Scientist: The target is a bacterial CENP-V/GFA domain-containing protein, with this sequence: MSESSIHGGCLCGAVTFEVEPPFKLMAHCHCSRCRKGTGTGHATNLAVDAGQLRWLSGEEAITRYELPTAKSFGKWFCSHCGCPVPRLRRGGKIMIVPAGSLDTAPPMSPTDHIFWGSRAPWGCASGGLPTHDEYPASW

The starting binder is a nanobody, numbered sequentially like the target: QVQLQESGGGLVQAGGSLRLSCAVSGILVSKNPTYWYRQAPGKQRELVAIISDKGIPDYADSAKGRFTISRDNTKNTVYLQMDNLKPEDTAVYYCNASTLTEGYWGQGTQVTVSS

Structure prediction before any mutation:
């Protein structure tokens, strides 16, 4: 397990942040909200405790959207370039980190495909991982 | 340091109205989104209404057309006007505010709607 922080940011560099270990979960989510929110076949996110994330710059450039009809879905993004940035999950304890926003690889790999039944028919997904209709029971 | 204090709950007959207030200190409602949640006995806490950091309101389906969220930036206070109340609106109502790294909760205020 790495003890080093991992840096990340948006494409234009306005928003930057740092995430400390440990890393709880990393998964591919195929739900329709994640597909719309990313514009791709799935989202790949890490979940960390909120206190593990530190904003380094550009907090004022973060636009926050919360979907009121979902139990826990929002989209936080850089107002300049539109790129997703980490968001605080409803309840205020968990930060959802888009894996693609990290500058270097976290010391783990995705373990599961969740909401698999909602997957795009054109999407590609890594094989060999367990698939779930919603969340794994062990979560 | 950050404190949220709900008020305005109580007992009301079906069809009645209540206005809830959430007084916020330690962070600005003009820079952070604020939420109203509710929790009925035996149910999970559910979102009712949102007012964004830009002051744009949005609502869960159960609240649309009956509830109005608003804010007063000068008083750093968020309101929930609840009209045409129904017994199923009976719950503890919680104010929640979110910075970019932390969520804060009030203690809650009881709303009871009798038939």
């Amino acid at each position: 397990m790495s003890e080093s922080s991992i840096h990340g940011g948006c494409l234009c560099g306005a928003v930057t942040f740092e995430v400390e270990p440990p890393f709880k979960l990393m998964a591919h989510c195929h739900c329709s909200r994640c597909r719309k929110g990313t514009g791709t076949g799935h989202a790949t996110n890490l979940a960390v405790d909120a206190g593990q994330l530190r904003w380094l710059s550009g907090e004022e450039a973060i636009t926050r959207y919360e979907l009121p009809t979902a139990k826990s879905f929002g989209k936080w993004f850089c107002s300049h370039c539109g790129c997703p940035v980490p968001r605080l999950r409803r309840g205020g304890k968990i930060m959802i980190v888009p894996a693609g926003s990290l500058d270097t690889a976290p010391p783990m790999s995705p373990t599961d495909h969740i909401f698999w039944g909602s997957r795009a028919p054109w999407g590609c997904a890594s094989g060999g991982l367990p698939t779930h209709d919603e969340y794994p029971a062990s979560w | 340091q950050v404190q949220l204090q709900e008020s305005g709950g109580g007992l009301v007959q079906a069809g009645g109205s209540l206005r809830l207030s959430c007084a916020v200190s330690g962070i600005l409602v003009s820079k952070n989104p604020t939420y109203w949640y509710r929790q009925a006995p035996g149910k999970q806490r559910e979102l009712v209404a949102i007012i964004s950091d830009k002051g744009i309101p949005d609502y869960a389906d159960s609240a649309k057309g009956r509830f109005t969220i608003s804010r007063d930036n000068t008083k750093n206070t968020v309101y929930l006007q609840m009209d045409n109340l129904k017994p199923e609106d009976t719950a503890v109502y919680y104010c929640n505010a979110s910075t970019l790294t932390e969520g804060y909760w009030g203690q809650g205020t009881q709303v009871t709607v009798s038939s």

How does it sit?

Colleague: All structures and binding effects here are inferred by computation, not observed. The nanobody's K31, N32, S98 and T99 hydrogen-bond to target R64, mostly through backbone, and P33 rests against it. Y35, L47, I50 and D58 cover target E66 and P68, while L100 nestles among target W55, E59, I62, R64 and W76. This is our reference until a design improves on it.

Scientist: Take Y59->W in CDR2 with L100->S in CDR3. Y59 grazes target P68, and L100 fills that pocket. What is the predicted verdict?

Colleague: Very unfavourable; predicted binding drops sharply, and no reliable pose emerges. Small, polar serine probably leaves the greasy pocket unfilled, though the tryptophan may contribute.

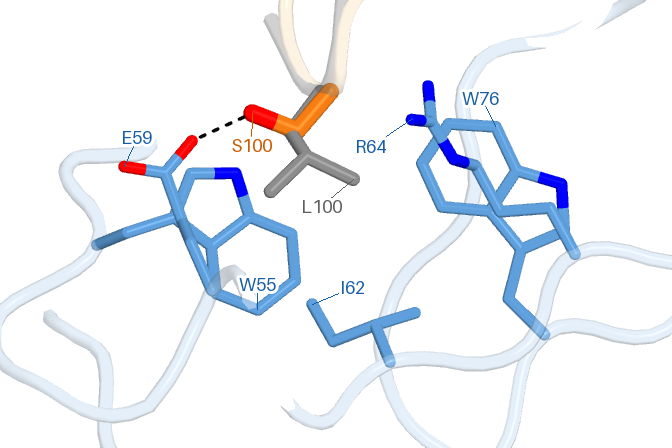
L100->S beside target W55, E59, I62, R64 and W76, with the old side chain gray, the new one orange and target residues blue. The close-ups each come from a single predicted structure, whose polar contacts are dashed; a bond that most other predictions lack is treated as absent in the text.

Scientist: In CDR3, S98 bonds to target R64 through its backbone. Characterise the modelled outcome of S98->N.

Colleague: Essentially unchanged binding is predicted, so the reference stays. Asparagine keeps the bond, which needs no particular side chain, and adds contact with target L88 to no evident benefit.

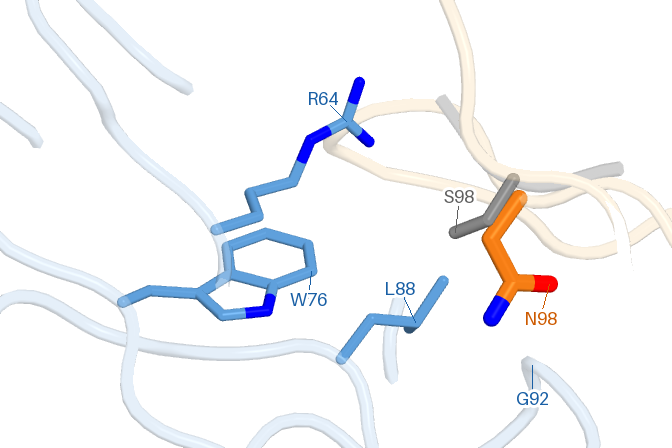
S98->N with target R64, W76, L88 and G92.

Scientist: S98->W with L100->M alters that same R64 partner and the pocket residue. Is computed binding tighter, looser or the same?

Colleague: Much looser, with no trustworthy pose predicted. Tryptophan may crowd the loop, or flexible methionine may fit less well than branched leucine; the pair cannot tell us which.

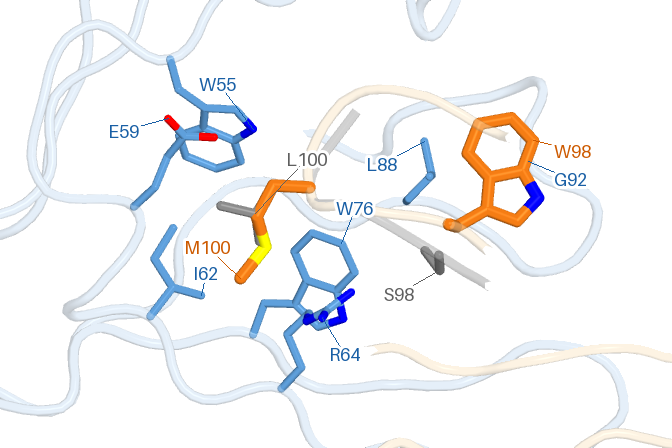
S98->W and L100->M with target W55, E59, I62, R64, W76, L88 and G92.

Scientist: K54 in CDR2 brushes target T63, and T101 in CDR3 brushes target A50, W55 and L88. Is K54->R with T101->R likely to be stickier?

Colleague: No, likely unchanged, so neither is kept. R54 remains peripheral, while R101 lies against target W55 and forms a salt bridge with E59. The cost of desolvating and ordering arginine may cancel that gain.

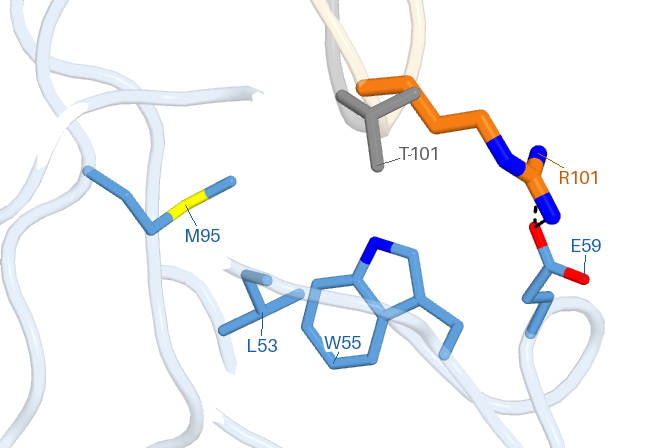
T101->R with target L53, W55, E59 and M95.

Scientist: P33 in CDR1 leans on target R64. How does P33->F compare with the reference in predicted affinity?

Colleague: It outperforms the reference in the model and replaces it. Phenylalanine contacts both target R64 and E66, and its broad ring plausibly covers more of those long side chains than proline can.

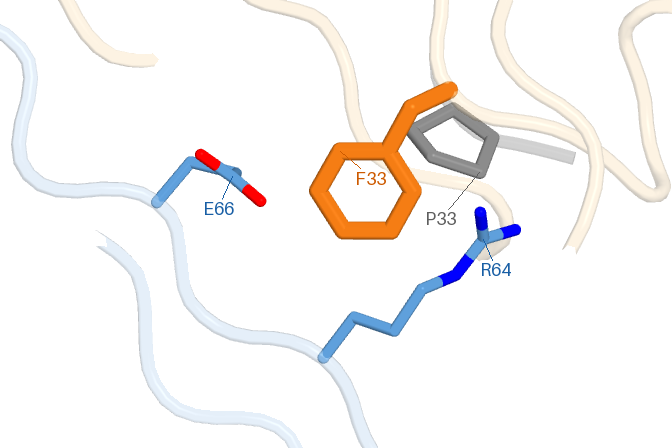
P33->F with target R64 and E66.

Scientist: With F33 in place, does Y59->F plus S98->R weaken or strengthen the modelled grip? Y59 skims target P68, and S98 has its backbone bond to R64.

Colleague: It greatly weakens the modelled grip, leaving no dependable pose. A long, positive side chain beside target R64 is the likelier culprit, although the loss of tyrosine's hydroxyl is not tested separately.

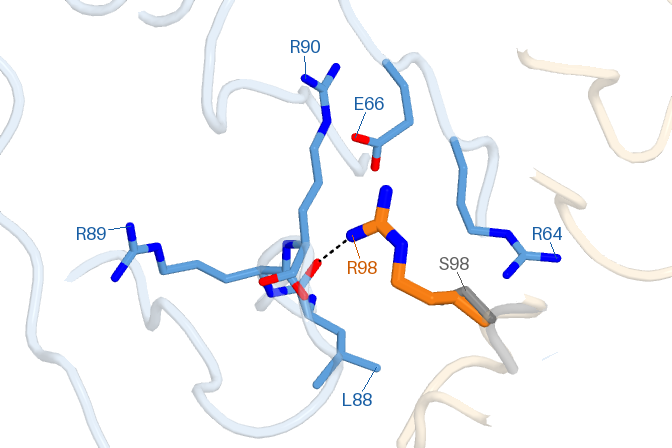
S98->R with target R64, E66, L88, R89 and R90.

Scientist: N32 in CDR1 now only grazes target R64, while T99 in CDR3 bonds to it through backbone. What verdict is predicted for N32->L with T99->H?

Colleague: Unfavourable; predicted binding goes down. Both new residues merely brush R64. Binder D53 gains a salt bridge to it and T101 meets target W55, but L100 loses contact with target R64 and W76, along with a backbone bond to W55 present in the reference. CDR3 appears to shift out of place.

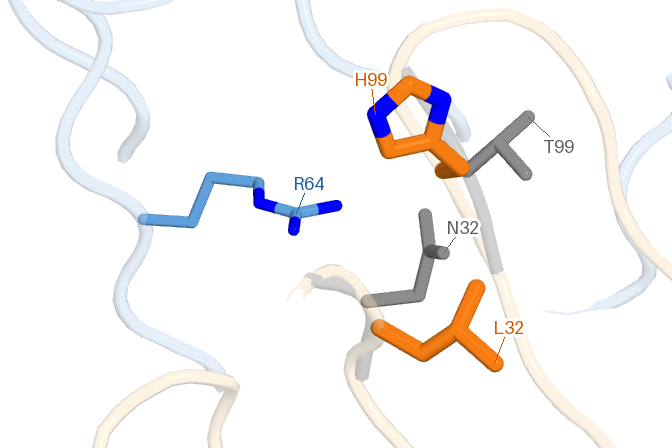
T99->H and N32->L with target R64.

Scientist: D53 in CDR2 lightly touches target R64, and L100 has its pocket and that W55 bond. Characterise the computed outcome of D53->Y with L100->P.

Colleague: Severely impaired binding is predicted, without a credible pose. Proline has no backbone NH, restricts the loop and reaches less far than leucine. Any of these could matter, as could the tyrosine.

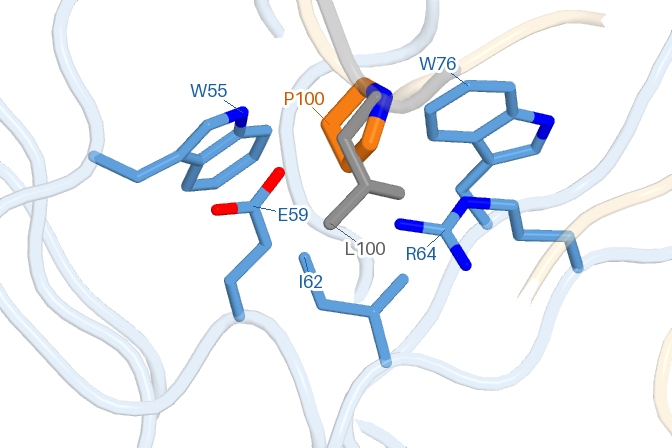
L100->P with target W55, E59, I62, R64 and W76.

Scientist: D53->Q changes that same light R64 contact, and G103->H changes a CDR3 glycine skimming target L88 and G92. Is the prediction tighter, looser or the same?

Colleague: Looser, as modelled. Q53 finds no lasting partner. H103 contacts target L88, R90 and G91, bonding to G91's backbone, while binder Y37 reaches R90 and S98 gains a bond to R64. These added contacts don't explain the decline; histidine's bulk or the lost negative charge near R64 might.

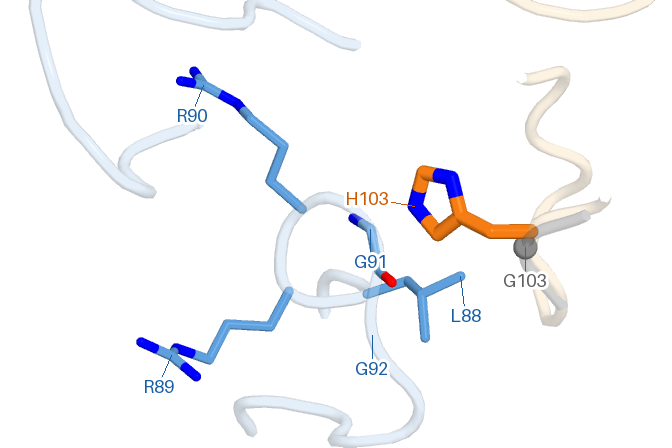
G103->H with target L88, R89, R90, G91 and G92.

Scientist: I50 in CDR2 sits against target E66 and P68. Is I50->R likely to be stickier?

Colleague: No, likely less sticky. Arginine forms a salt bridge with E66 and bonds to its backbone, and binder Y35 gains an E66 bond and contact with target R90. However, R50 also approaches the positive R90, and both it and binder L47 lose P68. Repulsion and lost nonpolar contact probably outweigh the gains.

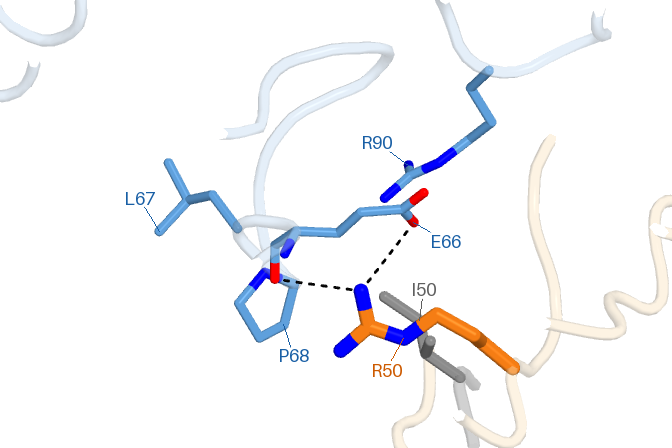
I50->R with target E66, L67, P68 and R90.

Scientist: Y35 in CDR1 rests on target E66. How does Y35->D compare in computed affinity?

Colleague: It is predicted to fall short of the reference. Aspartate makes no stable contact, and binder I50 slips off target P68, though Y37 reaches target R90. A short acid presumably cannot replace a ring beside the negative E66.

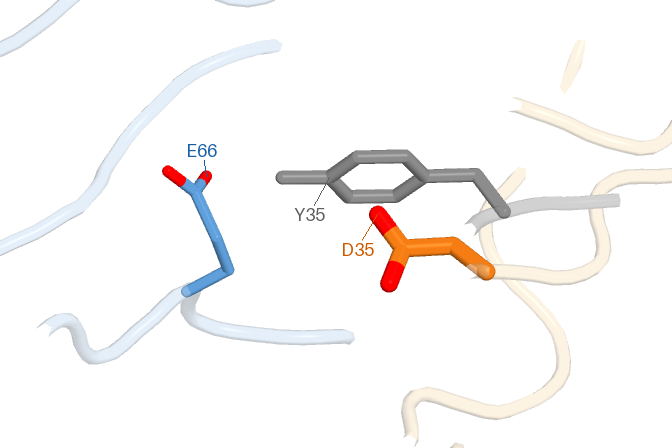
Y35->D with target E66.

Scientist: Does T99->W, at the backbone link to target R64, weaken or strengthen the predicted grip?

Colleague: It weakens the predicted grip drastically, and no convincing pose remains. This substitution stands alone and echoes the histidine design, suggesting that a large ring here keeps the loop from seating against R64.

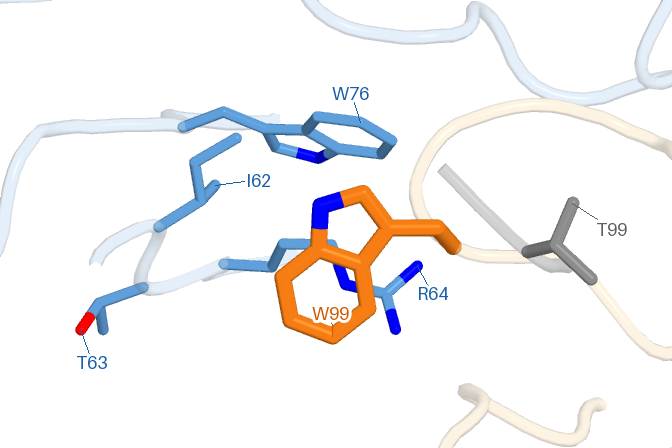
T99->W, laid onto the earlier design's pose, with target I62, T63, R64 and W76.

Scientist: Consider Y35->K with L100->R, replacing the ring on target E66 and the leucine in the W55 pocket. What is the computed verdict?

Colleague: Strongly unfavourable; predicted binding plunges and the pose is uncertain. Acidic target residues lie near both positions, but arginine would bring charge into a largely nonpolar pocket beside R64. Losing the tyrosine may compound that.

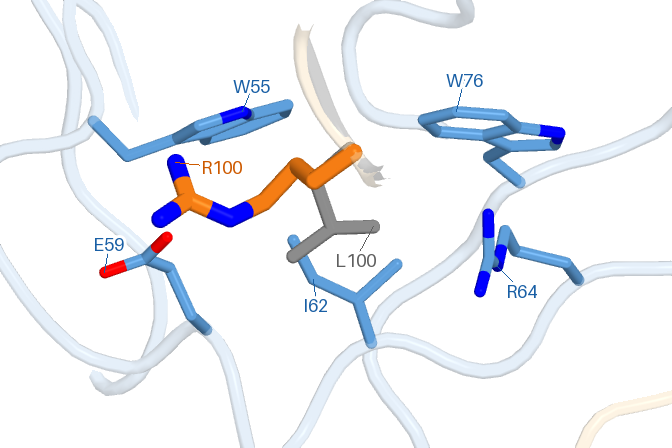
L100->R, laid onto the earlier design's pose, with target W55, E59, I62, R64 and W76.

Scientist: G103 still only skims target L88 and G92. Characterise the modelled outcome of G103->S.

Colleague: Improved binding is predicted, and this becomes the reference. Serine settles against target G91, binder Y35 and Y37 meet target R90, and binder Q44 bonds to target K71. A small side chain may steady CDR3 against this target loop without histidine's bulk.

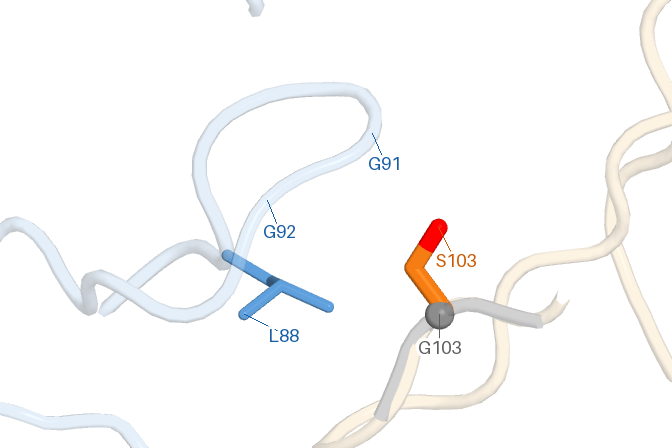
G103->S with target L88, G91 and G92.

Scientist: In CDR3, N96 grazes target G91 and S98 holds its backbone bond to R64. With N96->D and S98->T, is modelled binding tighter, looser or the same?

Colleague: Looser, by prediction. T98 retains the bond, while D96 has no consistent partner. An unpaired charge or threonine's branching could be costly, but the contacts don't settle it.

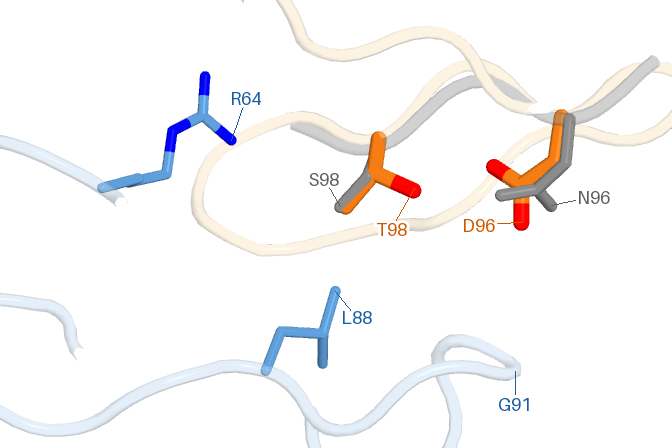
S98->T and N96->D with target R64, L88 and G91.

Scientist: I50 covers target E66 and P68, and T101 brushes target A50, W55 and L88. Is I50->F with T101->S likely to be stickier?

Colleague: Yes, likely stickier, and both enter the reference. F50 keeps E66 and P68, while S101 adds a faint touch on target M95. Binder Y35 loses E66, and Q44 loses its K71 bond. An uncharged ring may cover the proline better, though neither substitution can be credited alone.

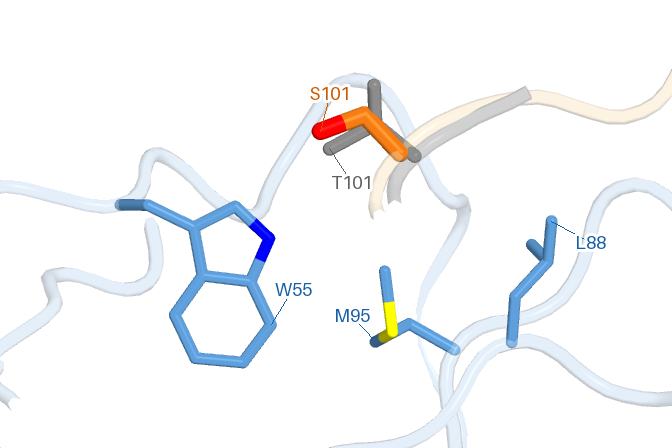
T101->S with target W55, L88 and M95.

Scientist: D58 in CDR2 contacts target P68, and E102 in CDR3 just reaches target L88. How does D58->E with E102->D compare in predicted affinity?

Colleague: It outperforms the reference in the prediction, so both are kept. E58 stays on P68, and D102 forms a salt bridge with target K93. Binder S103 bonds to target G92 and K93, and K31 regains its backbone bond to R64, while Y37 leaves R90 and L47 leaves P68. The shorter acid may draw the two loops together, although E58 could also help.

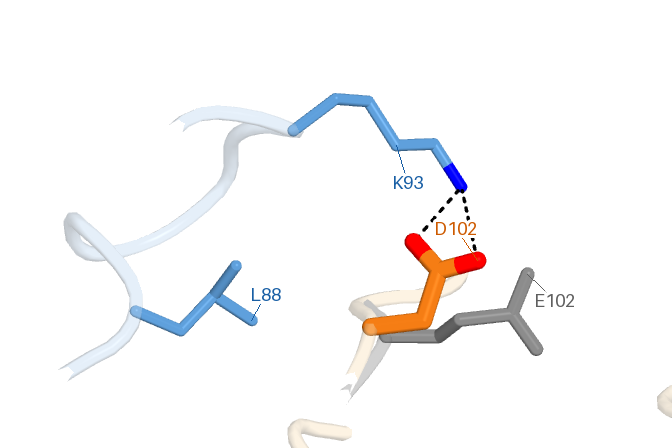
E102->D with target L88 and K93.

Scientist: Which design comes out best overall?

Colleague: That one, combining P33->F, I50->F, D58->E, T101->S, E102->D and G103->S. It has a confidently modelled interface and is predicted to bind far better than the start. Its sequence is: QVQLQESGGGLVQAGGSLRLSCAVSGILVSKNFTYWYRQAPGKQRELVAFISDKGIPEYADSAKGRFTISRDNTKNTVYLQMDNLKPEDTAVYYCNASTLSDSYWGQGTQVTVSS

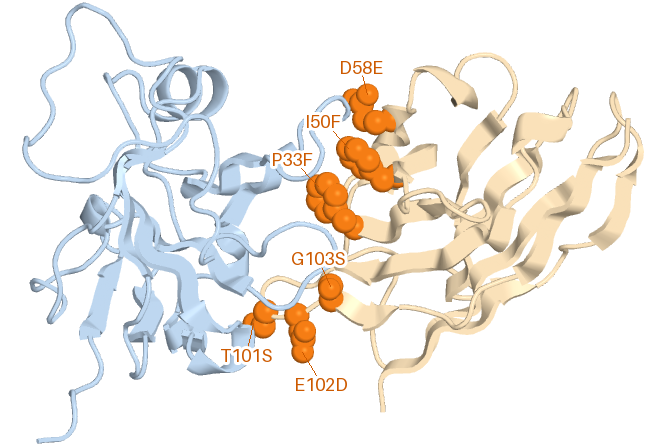
The whole final complex, with the target pale blue, the binder pale orange and side chains that differ from the start as orange spheres.

Scientist: So what does this target want from a binder?

Colleague: The predictions favor leucine at binder position 100, in the pocket around target W55 and W76, and compact residues at 98 and 99 whose backbones, like K31's, bond to target R64. They favor aromatic rings at 33, 35 and 50, across target R64, E66, P68 and R90, with E58 also on P68. At the end of CDR3, they favor small polar residues: S101 bonding to target W55, D102 pairing with K93, and S103 joining framework W105 against the G91 loop.

They argue against large rings at 99, arginine at 50 and aspartate at 35. Every design with L100 replaced or a bulky residue at 98 also fares far worse in the model, though always with a second substitution. A new salt bridge alone is no assurance of better predicted binding, particularly if it costs nonpolar contact or puts positive charge near the target's arginines.